The target was a bacterial YdhG-like domain-containing protein: MGKIKNPQVAKVFNNYPSHLRQKLMLLRQLVLDVASEHKISDTLEETLKWGEPSYLTKTGSTVRIDWKSSAPEQYAMYFHCQTRLLDTFKELYSDKLKFEGNRAIIFHQDDEIPIDEVKHCILLSLTYHDRKHLTMLGI

The starting binder was a nanobody: EVQLVESGGGLVQPGGSLTLSCAASGFIGSIPKYAWYRQAPGKKRELVAFITKGGKTSYMDSVKGRFTISRDNAKNSVYLQMNSLRAEDTAVYYCAALSARLFGWSWGQGTLVTVSS

Predicted structure:
Amino acid sequence: MGKIKNPQVAKVFNNYPSHLRQKLMLLRQLVLDVASEHKISDTLEETLKWGEPSYLTKTGSTVRIDWKSSAPEQYAMYFHCQTRLLDTFKELYSDKLKFEGNRAIIFHQDDEIPIDEVKHCILLSLTYHDRKHLTMLGI
Amino acid sequence: EVQLVESGGGLVQPGGSLTLSCAASGFIGSIPKYAWYRQAPGKKRELVAFITKGGKTSYMDSVKGRFTISRDNAKNSVYLQMNSLRAEDTAVYYCAALSARLFGWSWGQGTLVTVSS
């Protein structure tokens, strides 16, 4: 499991409730796995945006993950709404993934994460600028 | 891993009809997107039509209005109804299924359609 090198990001993870921390660390690992598998790790930056762990690449749109005390039994992966990424995600994966508006994939703490589908959504975001002019992001 | 088996190809006269079928297996859940591609001898493989889990369809211009793609999720199958067939539709037709795990397409072995008098 990859260590968190940014200490401000590490503090945010340490402050999540223990059960939700494990889930959010899994989402983080999926981001790292996608970046490694598609050879974009060299451009991947882990930082905070609006206090939320955020994952940026040279070729993509930012992926963010967080838990909010206002919805304590769920956690989320966020995408920039202007990308319209969730339009594609909903078209492909609405039977596996739950969405909030045009910006979030929502997970309940008791649900199994659909690993392959989430990894594909991550890839589409992290390579978004290479894909943004293609029908269904080139898929 | 996803396995795809096409059927329904054959010899047909111009103006005739065929239905291609493709049965998918070896996966959990449902296929997010199916496509039919075709390849004529000496030509590059080209997208004919696709259908998503959400029901969105698209067709190449030369087949629009003549071909219809559909899917039956209970049978894990996708179909291509081909009407008003022309000689230029002669090709090997390939079923393709989008795999989240592969970040790409799984392919069948193809079925030959020959349109000739």
């Amino acid at each position: 499991m990859g260590k968190i090198k940014n200490p401000q990001v590490a503090k945010v993870f340490n402050n999540y409730p223990s059960h939700l921390r494990q889930k959010l660390m899994l989402l983080r690992q999926l981001v790292l796995d996608v970046a490694s598998e598609h050879k974009i790790s060299d451009t991947l930056e882990e930082t905070l945006k609006w206090g939320e762990p955020s994952y940026l690449t040279k070729t993509g749109s930012t992926v963010r993950i967080d838990w909010k005390s206002s919805a304590p039994e769920q956690y989320a992966m966020y995408f920039h709404c202007q990308t319209r990424l969730l339009d594609t995600f909903k078209e492909l994966y609405s039977d596996k993934l739950k969405f909030e508006g045009n910006r979030a994939i929502i997970f309940h703490q008791d649900d199994e994460i659909p690993i392959d589908e989430v990894k594909h959504c991550i890839l589409l975001s992290l390579t978004y600028h290479d894909r943004k002019h293609l029908t269904m992001l080139g898929i | 891993e996803v396995q795809l088996v096409e059927s329904g190809g054959g010899l047909v006269q111009p103006g005739g009809s065929l239905t291609l079928s493709c049965a998918a297996s070896g996966f959990i859940g449902s296929i997010p997107k199916y496509a039919w591609y075709r390849q004529a001898p000496g030509k590059k493989r080209e997208l004919v039509a696709f259908i998503t889990k959400g029901g969105k369809t698209s067709y190449m211009d030369s087949v629009k209005g003549r071909f219809t793609i559909s899917r039956d999720n209970a049978k894990n199958s996708v179909y291509l109804q081909m009407n008003s067939l022309r000689a230029e539709d002669t090709a090997v037709y390939y079923c393709a299924a989008l795999s989240a795990r592969l970040f790409g397409w799984s392919w069948g072995q193809g079925t030959l359609v020959t349109v000739s008098s």

The site comprised target helices and adjoining loops, where acidic Glu91, Asp95, Asp116 and Glu117 accompanied nonpolar Leu92, Leu123, Met136 and Ile139. The binder's CDR1 loop lay over target Leu92 and Tyr93, CDR2 faced Glu91, and CDR3 reached the helix carrying His120. Numbering is sequential along each chain. All structures and binding effects were computed, not measured.

The first variant, G29Q with A100N, was predicted to lose much strength against the starting baseline. Binder Gly29 had only grazed target Lys96, whereas Ala100 had nestled against target Tyr93, Asp116 and Glu117. The variant had no reliable pose, possibly because asparagine crowded that space.

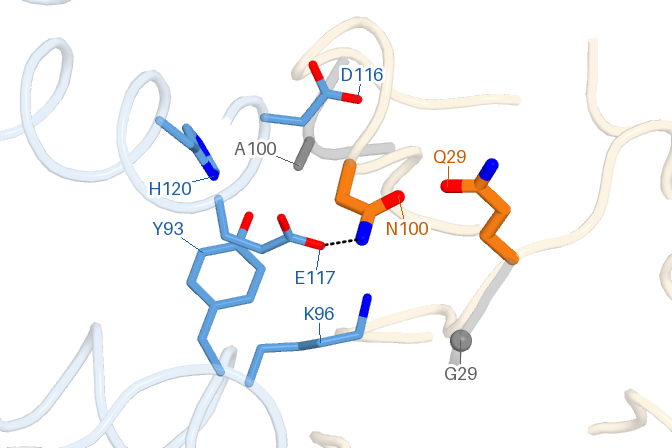
A100N and G29Q are shown near target Tyr93, Lys96, Asp116 and Glu117, with old side chains gray, new ones orange and target residues blue. Dashes in these pictures mark polar contacts in a single prediction; the text counts only contacts that most of the models share.

With K33L and F103P, the modelled hold was looser than the baseline's. Binder Lys33 had hydrogen-bonded to the backbone of target Ile139, and Phe103 had rested against target His38, Lys119, His120 and Leu123. Placement became uncertain, but a leucine side chain cannot donate that bond, and proline offers no aromatic face.

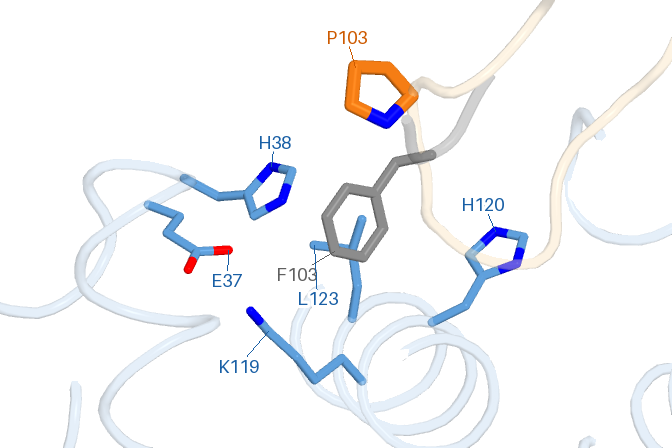
F103P is overlaid on the earlier pose beside target His38, Lys119, His120 and Leu123.

P32N with S58E was expected to improve recognition, and this variant became the baseline. Binder Asn32 kept proline's contact with target Tyr93, left Leu92 and hydrogen-bonded to Glu117, while position 58 made no lasting contact. As the pose shifted, binder Arg101 formed a salt bridge with target Asp116, and binder Lys33 moved its hydrogen bond from the target backbone at Ile139 to that at Glu91. These polar gains may have outweighed the losses.

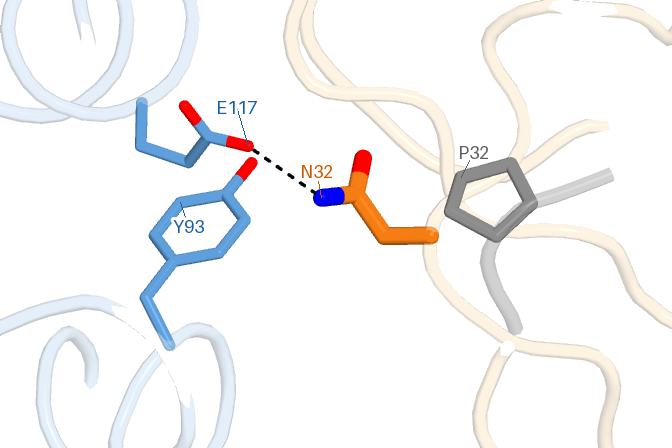
P32N appears beside target Tyr93 and Glu117, with the old binder overlaid on the new pose.

F103S with W105F pushed predicted binding downward. Binder Ser103 retained a backbone hydrogen bond to target His120 but surrendered the ring's packing. Binder Phe105 touched target Ile139, as tryptophan had, and added Leu92, apparently too little to compensate.

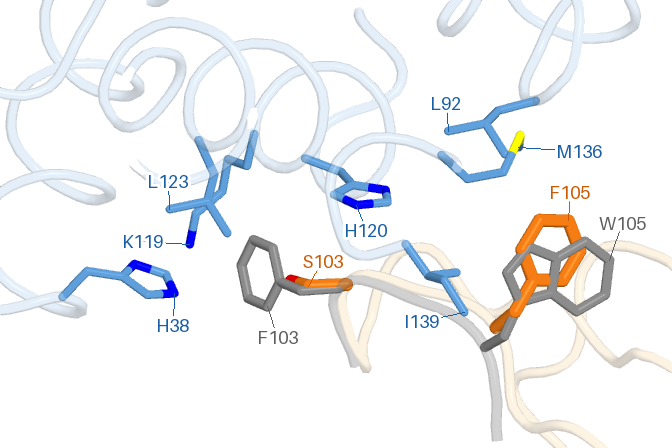
F103S and W105F are shown with target His38, Leu92, His120 and Ile139.

The computed interaction of the A100V and R101N variant was much weaker than the baseline's, and no dependable pose emerged. Branched valine may have been too wide for alanine's niche, and neutral asparagine could not reproduce arginine's salt bridge with target Asp116.

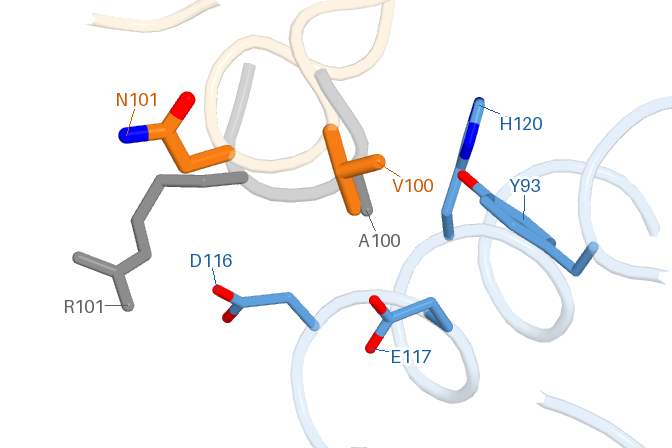
A100V and R101N are shown with target Tyr93, Asp116 and Glu117.

N32P with G54R gave a far firmer predicted hold, and both edits were carried forward. Binder Pro32 exchanged the hydrogen bond to target Glu117 for renewed contact with Leu92. Binder Arg54 lay against target Glu91, where the baseline's glycine had made no steady contact. The pose shifted, returning binder Lys33 to target Ile139 and breaking the salt bridge to Asp116. A positive side chain plausibly suited the acidic surface, although neither edit was tested alone.

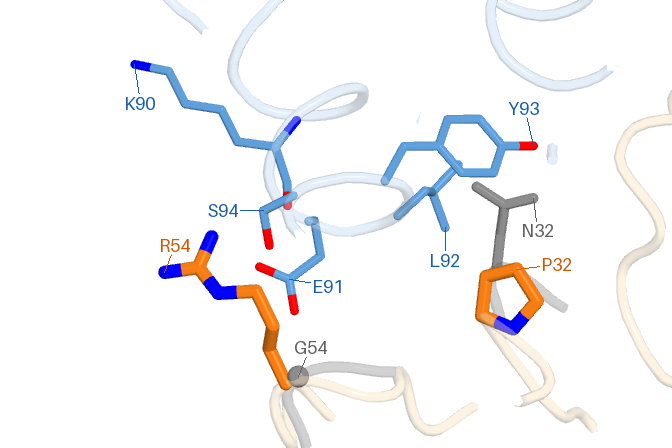
N32P and G54R appear beside target Glu91, Leu92 and Tyr93, with the old binder overlaid on the new pose.

With K33Y and R54D, recognition was expected to deteriorate sharply. The variant could not be placed reliably. Tyrosine may have fitted poorly where flexible lysine had reached target Leu92, Met136 and Ile139, while aspartate would have brought a like charge toward target Glu91.

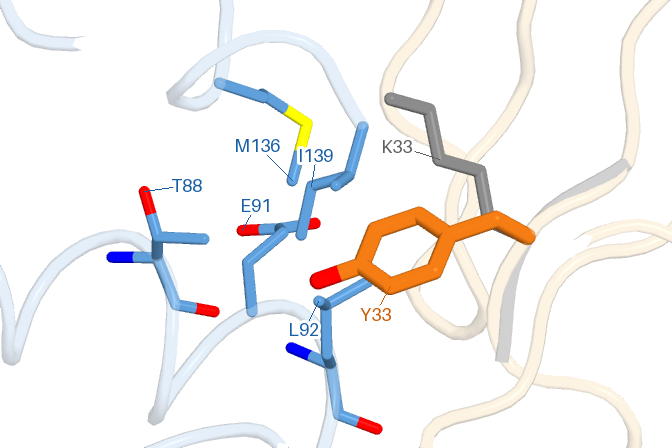
K33Y is overlaid on the earlier pose beside target Leu92, Met136 and Ile139.

K56H with A100F drove modelled binding far downward. Binder Lys56 had leaned on target Glu91, and histidine is shorter and mostly uncharged. Phenylalanine probably overfilled alanine's place beside target Tyr93, though there was no trustworthy pose to confirm it.

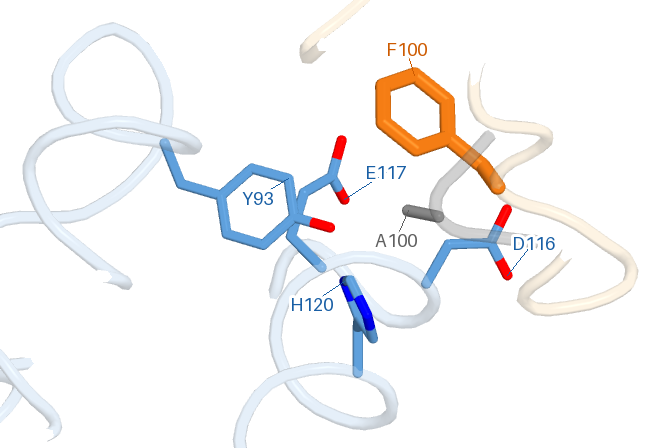
A100F is shown with target Tyr93, Asp116 and Glu117.

The P32I and R101F variant lost much predicted strength against the baseline, and its position was unresolved. Isoleucine removed the rigid ring that had met target Leu92 and Tyr93, while phenylalanine removed a positive charge beside target Asp116. Either could have contributed.

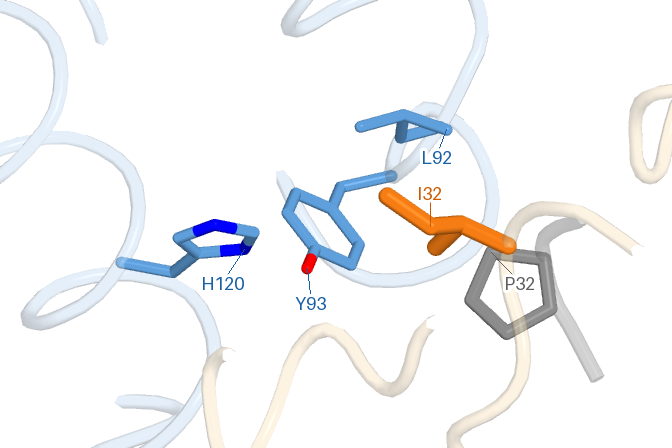
P32I is overlaid on the earlier pose beside target Leu92 and Tyr93.

Judged against the baseline, the variant carrying S30H, E58H and A100S had a far looser computed hold. Binder Ser30 and Glu58 had merely brushed target Asp95 and Thr135, respectively. A hydroxyl at closely packed position 100 was therefore a plausible liability, but with combined edits and no settled pose the cause remained open.

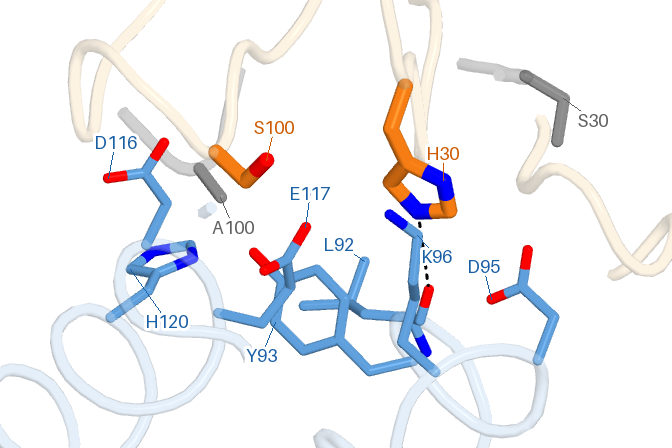
A100S and S30H are shown with target Tyr93, Asp95, Asp116 and Glu117.

R54N with A100S was predicted to impair recognition severely, and it left the binder's placement in doubt. Asparagine lacked arginine's reach and charge beside target Glu91. The recurrence of binder Ser100 suggested, without proving, that even a small polar addition there was costly.

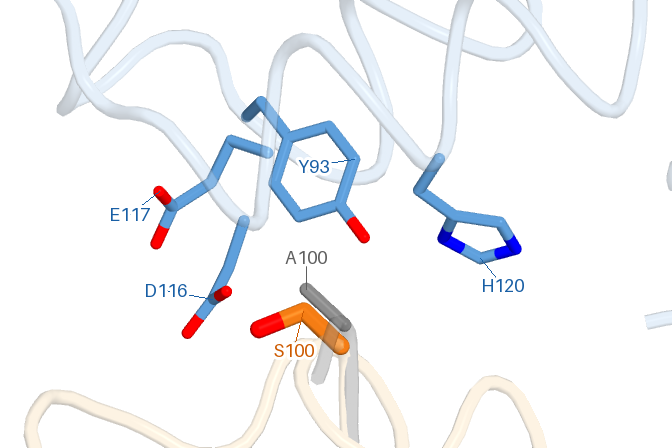
A100S is shown with target Tyr93, Asp116 and Glu117.

With R54Y and K56F, the modelled interaction fell far below the baseline's strength. Both basic binder residues had contacted target Glu91. Their aromatic replacements yielded no credible pose, consistent with a preference for positive charge on this face of CDR2.

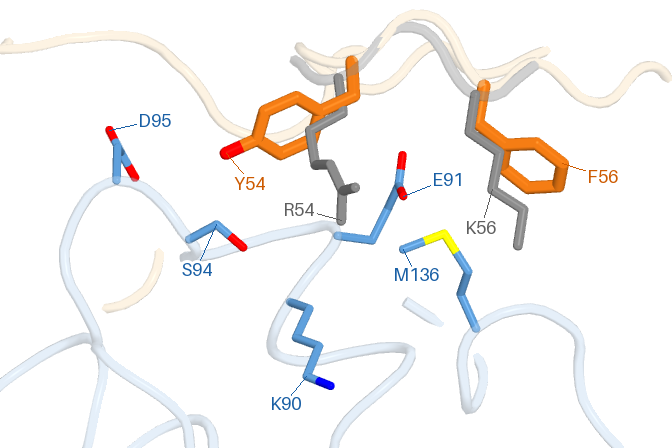
R54Y and K56F are shown with target Lys90, Glu91 and Asp95.

The variant combining E58H, F103Y and W105F had a firmer predicted hold and became the baseline. Binder Tyr103 preserved the ring's contacts with target Val34, His38, Lys119, His120 and Leu123 and added a hydrogen bond to Glu37. Binder His58 settled against target Thr135, which glutamate had only skimmed, and binder Phe105 maintained contact with target Ile139. The added hydroxyl offered an attractive explanation, but the gain belonged to the edits jointly.

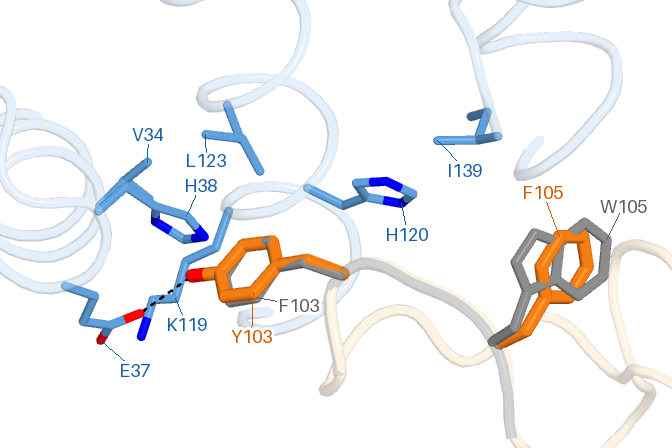
F103Y and W105F are shown with target Glu37, His38, His120 and Ile139.

H58L with Y103S sent computed binding steeply downward. Binder Leu58 still met target Thr135, whereas binder Ser103 kept only target His120, losing the bond to Glu37 and the surrounding packing. Removal of the ring was the likelier cause.

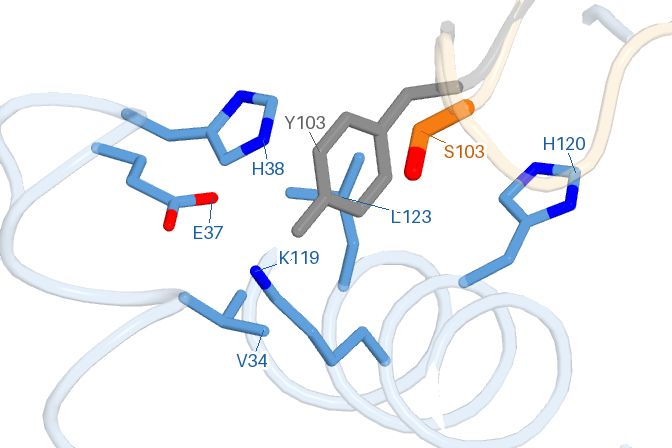
Y103S is shown with target Val34, Glu37, His38 and His120.

Under T52K and A100F, recognition was expected to decline greatly. Binder Thr52 had hydrogen-bonded to target Glu91 and touched Met136. No convincing pose remained, perhaps because both edits forced larger side chains into closely fitted positions.

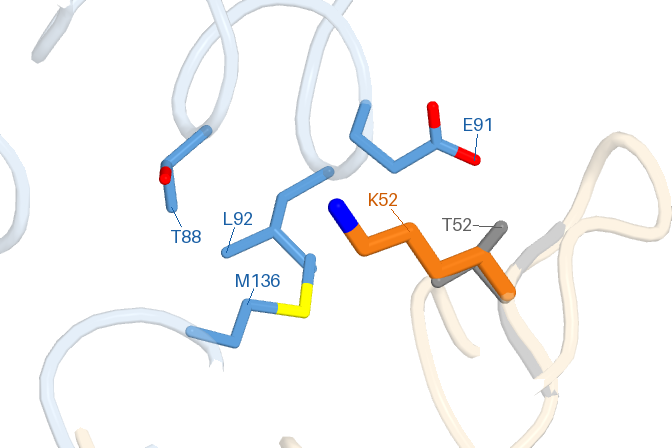
T52K is overlaid on the earlier pose beside target Glu91 and Met136.

The P32Y and T52N variant was predicted to lose much of the baseline's strength. In a shifted pose, binder Tyr32 left target Leu92 to lie against Tyr93, Asp95 and Lys96, while binder Asn52 abandoned target Glu91 and Met136. Both hydrogen-bonded to target Asp95, and binder Lys33 traded target Ile139 for backbone bonds at Glu91 and Leu92. The new hydrogen bonds seemingly could not repay the lost packing.

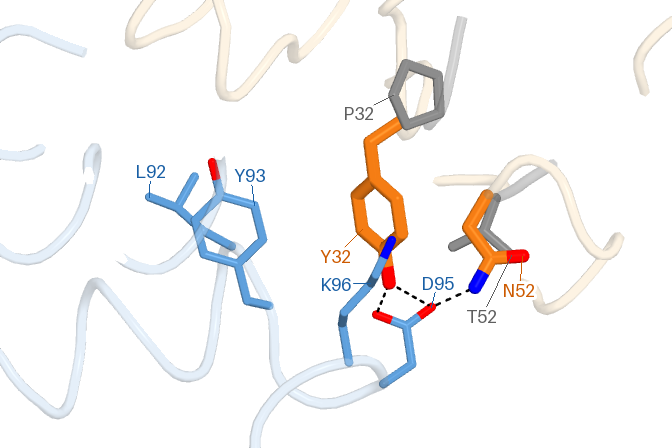
P32Y and T52N appear beside target Leu92, Tyr93, Asp95 and Lys96, with the old binder overlaid on the new pose.

With P32F, L98V and Y103H, the modelled hold was far looser than the baseline's. The edits enlarged binder position 32, shortened the leucine that had touched target Leu92 and His120, and shrank the ring that had reached target Glu37. Without a reliable pose, the contacts could not show which mattered.

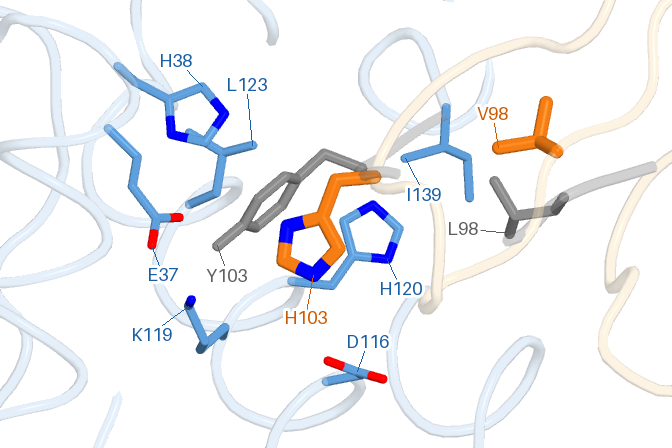
Y103H and L98V are shown with target Glu37, His38, His120 and Leu123.

The best design overall differed from the start by G54R, S58H, F103Y and W105F, and had a confidently modelled interface and far better predicted binding: EVQLVESGGGLVQPGGSLTLSCAASGFIGSIPKYAWYRQAPGKKRELVAFITKRGKTHYMDSVKGRFTISRDNAKNSVYLQMNSLRAEDTAVYYCAALSARLYGFSWGQGTLVTVSS

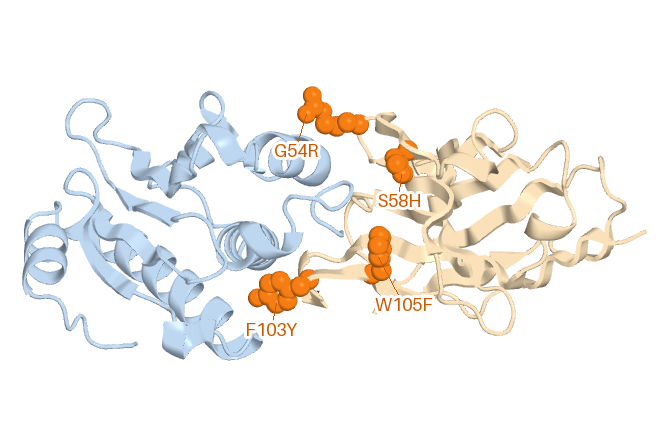
The final complex is shown with the target pale blue, the binder pale orange and side chains that differ from the start as orange spheres.

Although edits always came in combination, the predictions favored a consistent arrangement. Binder position 103 called for a large aromatic ring against target His38 and His120, with tyrosine also reaching Glu37. Position 100 favored alanine, since every variant with a larger residue there fared far worse. Around target Leu92, Met136 and Ile139, the preferred binder residues were Pro32, Lys33, Phe50, Leu98 and an aromatic at 105, though Asn32 was accommodated in a shifted pose. Target Glu91 and Asp95 were best met by compact binder Thr52 and basic Lys53, Arg54 and Lys56. The predictions disfavored added bulk at binder positions 32, 52 and 100, loss of the ring at 103, and removal of the positive charges facing target Glu91.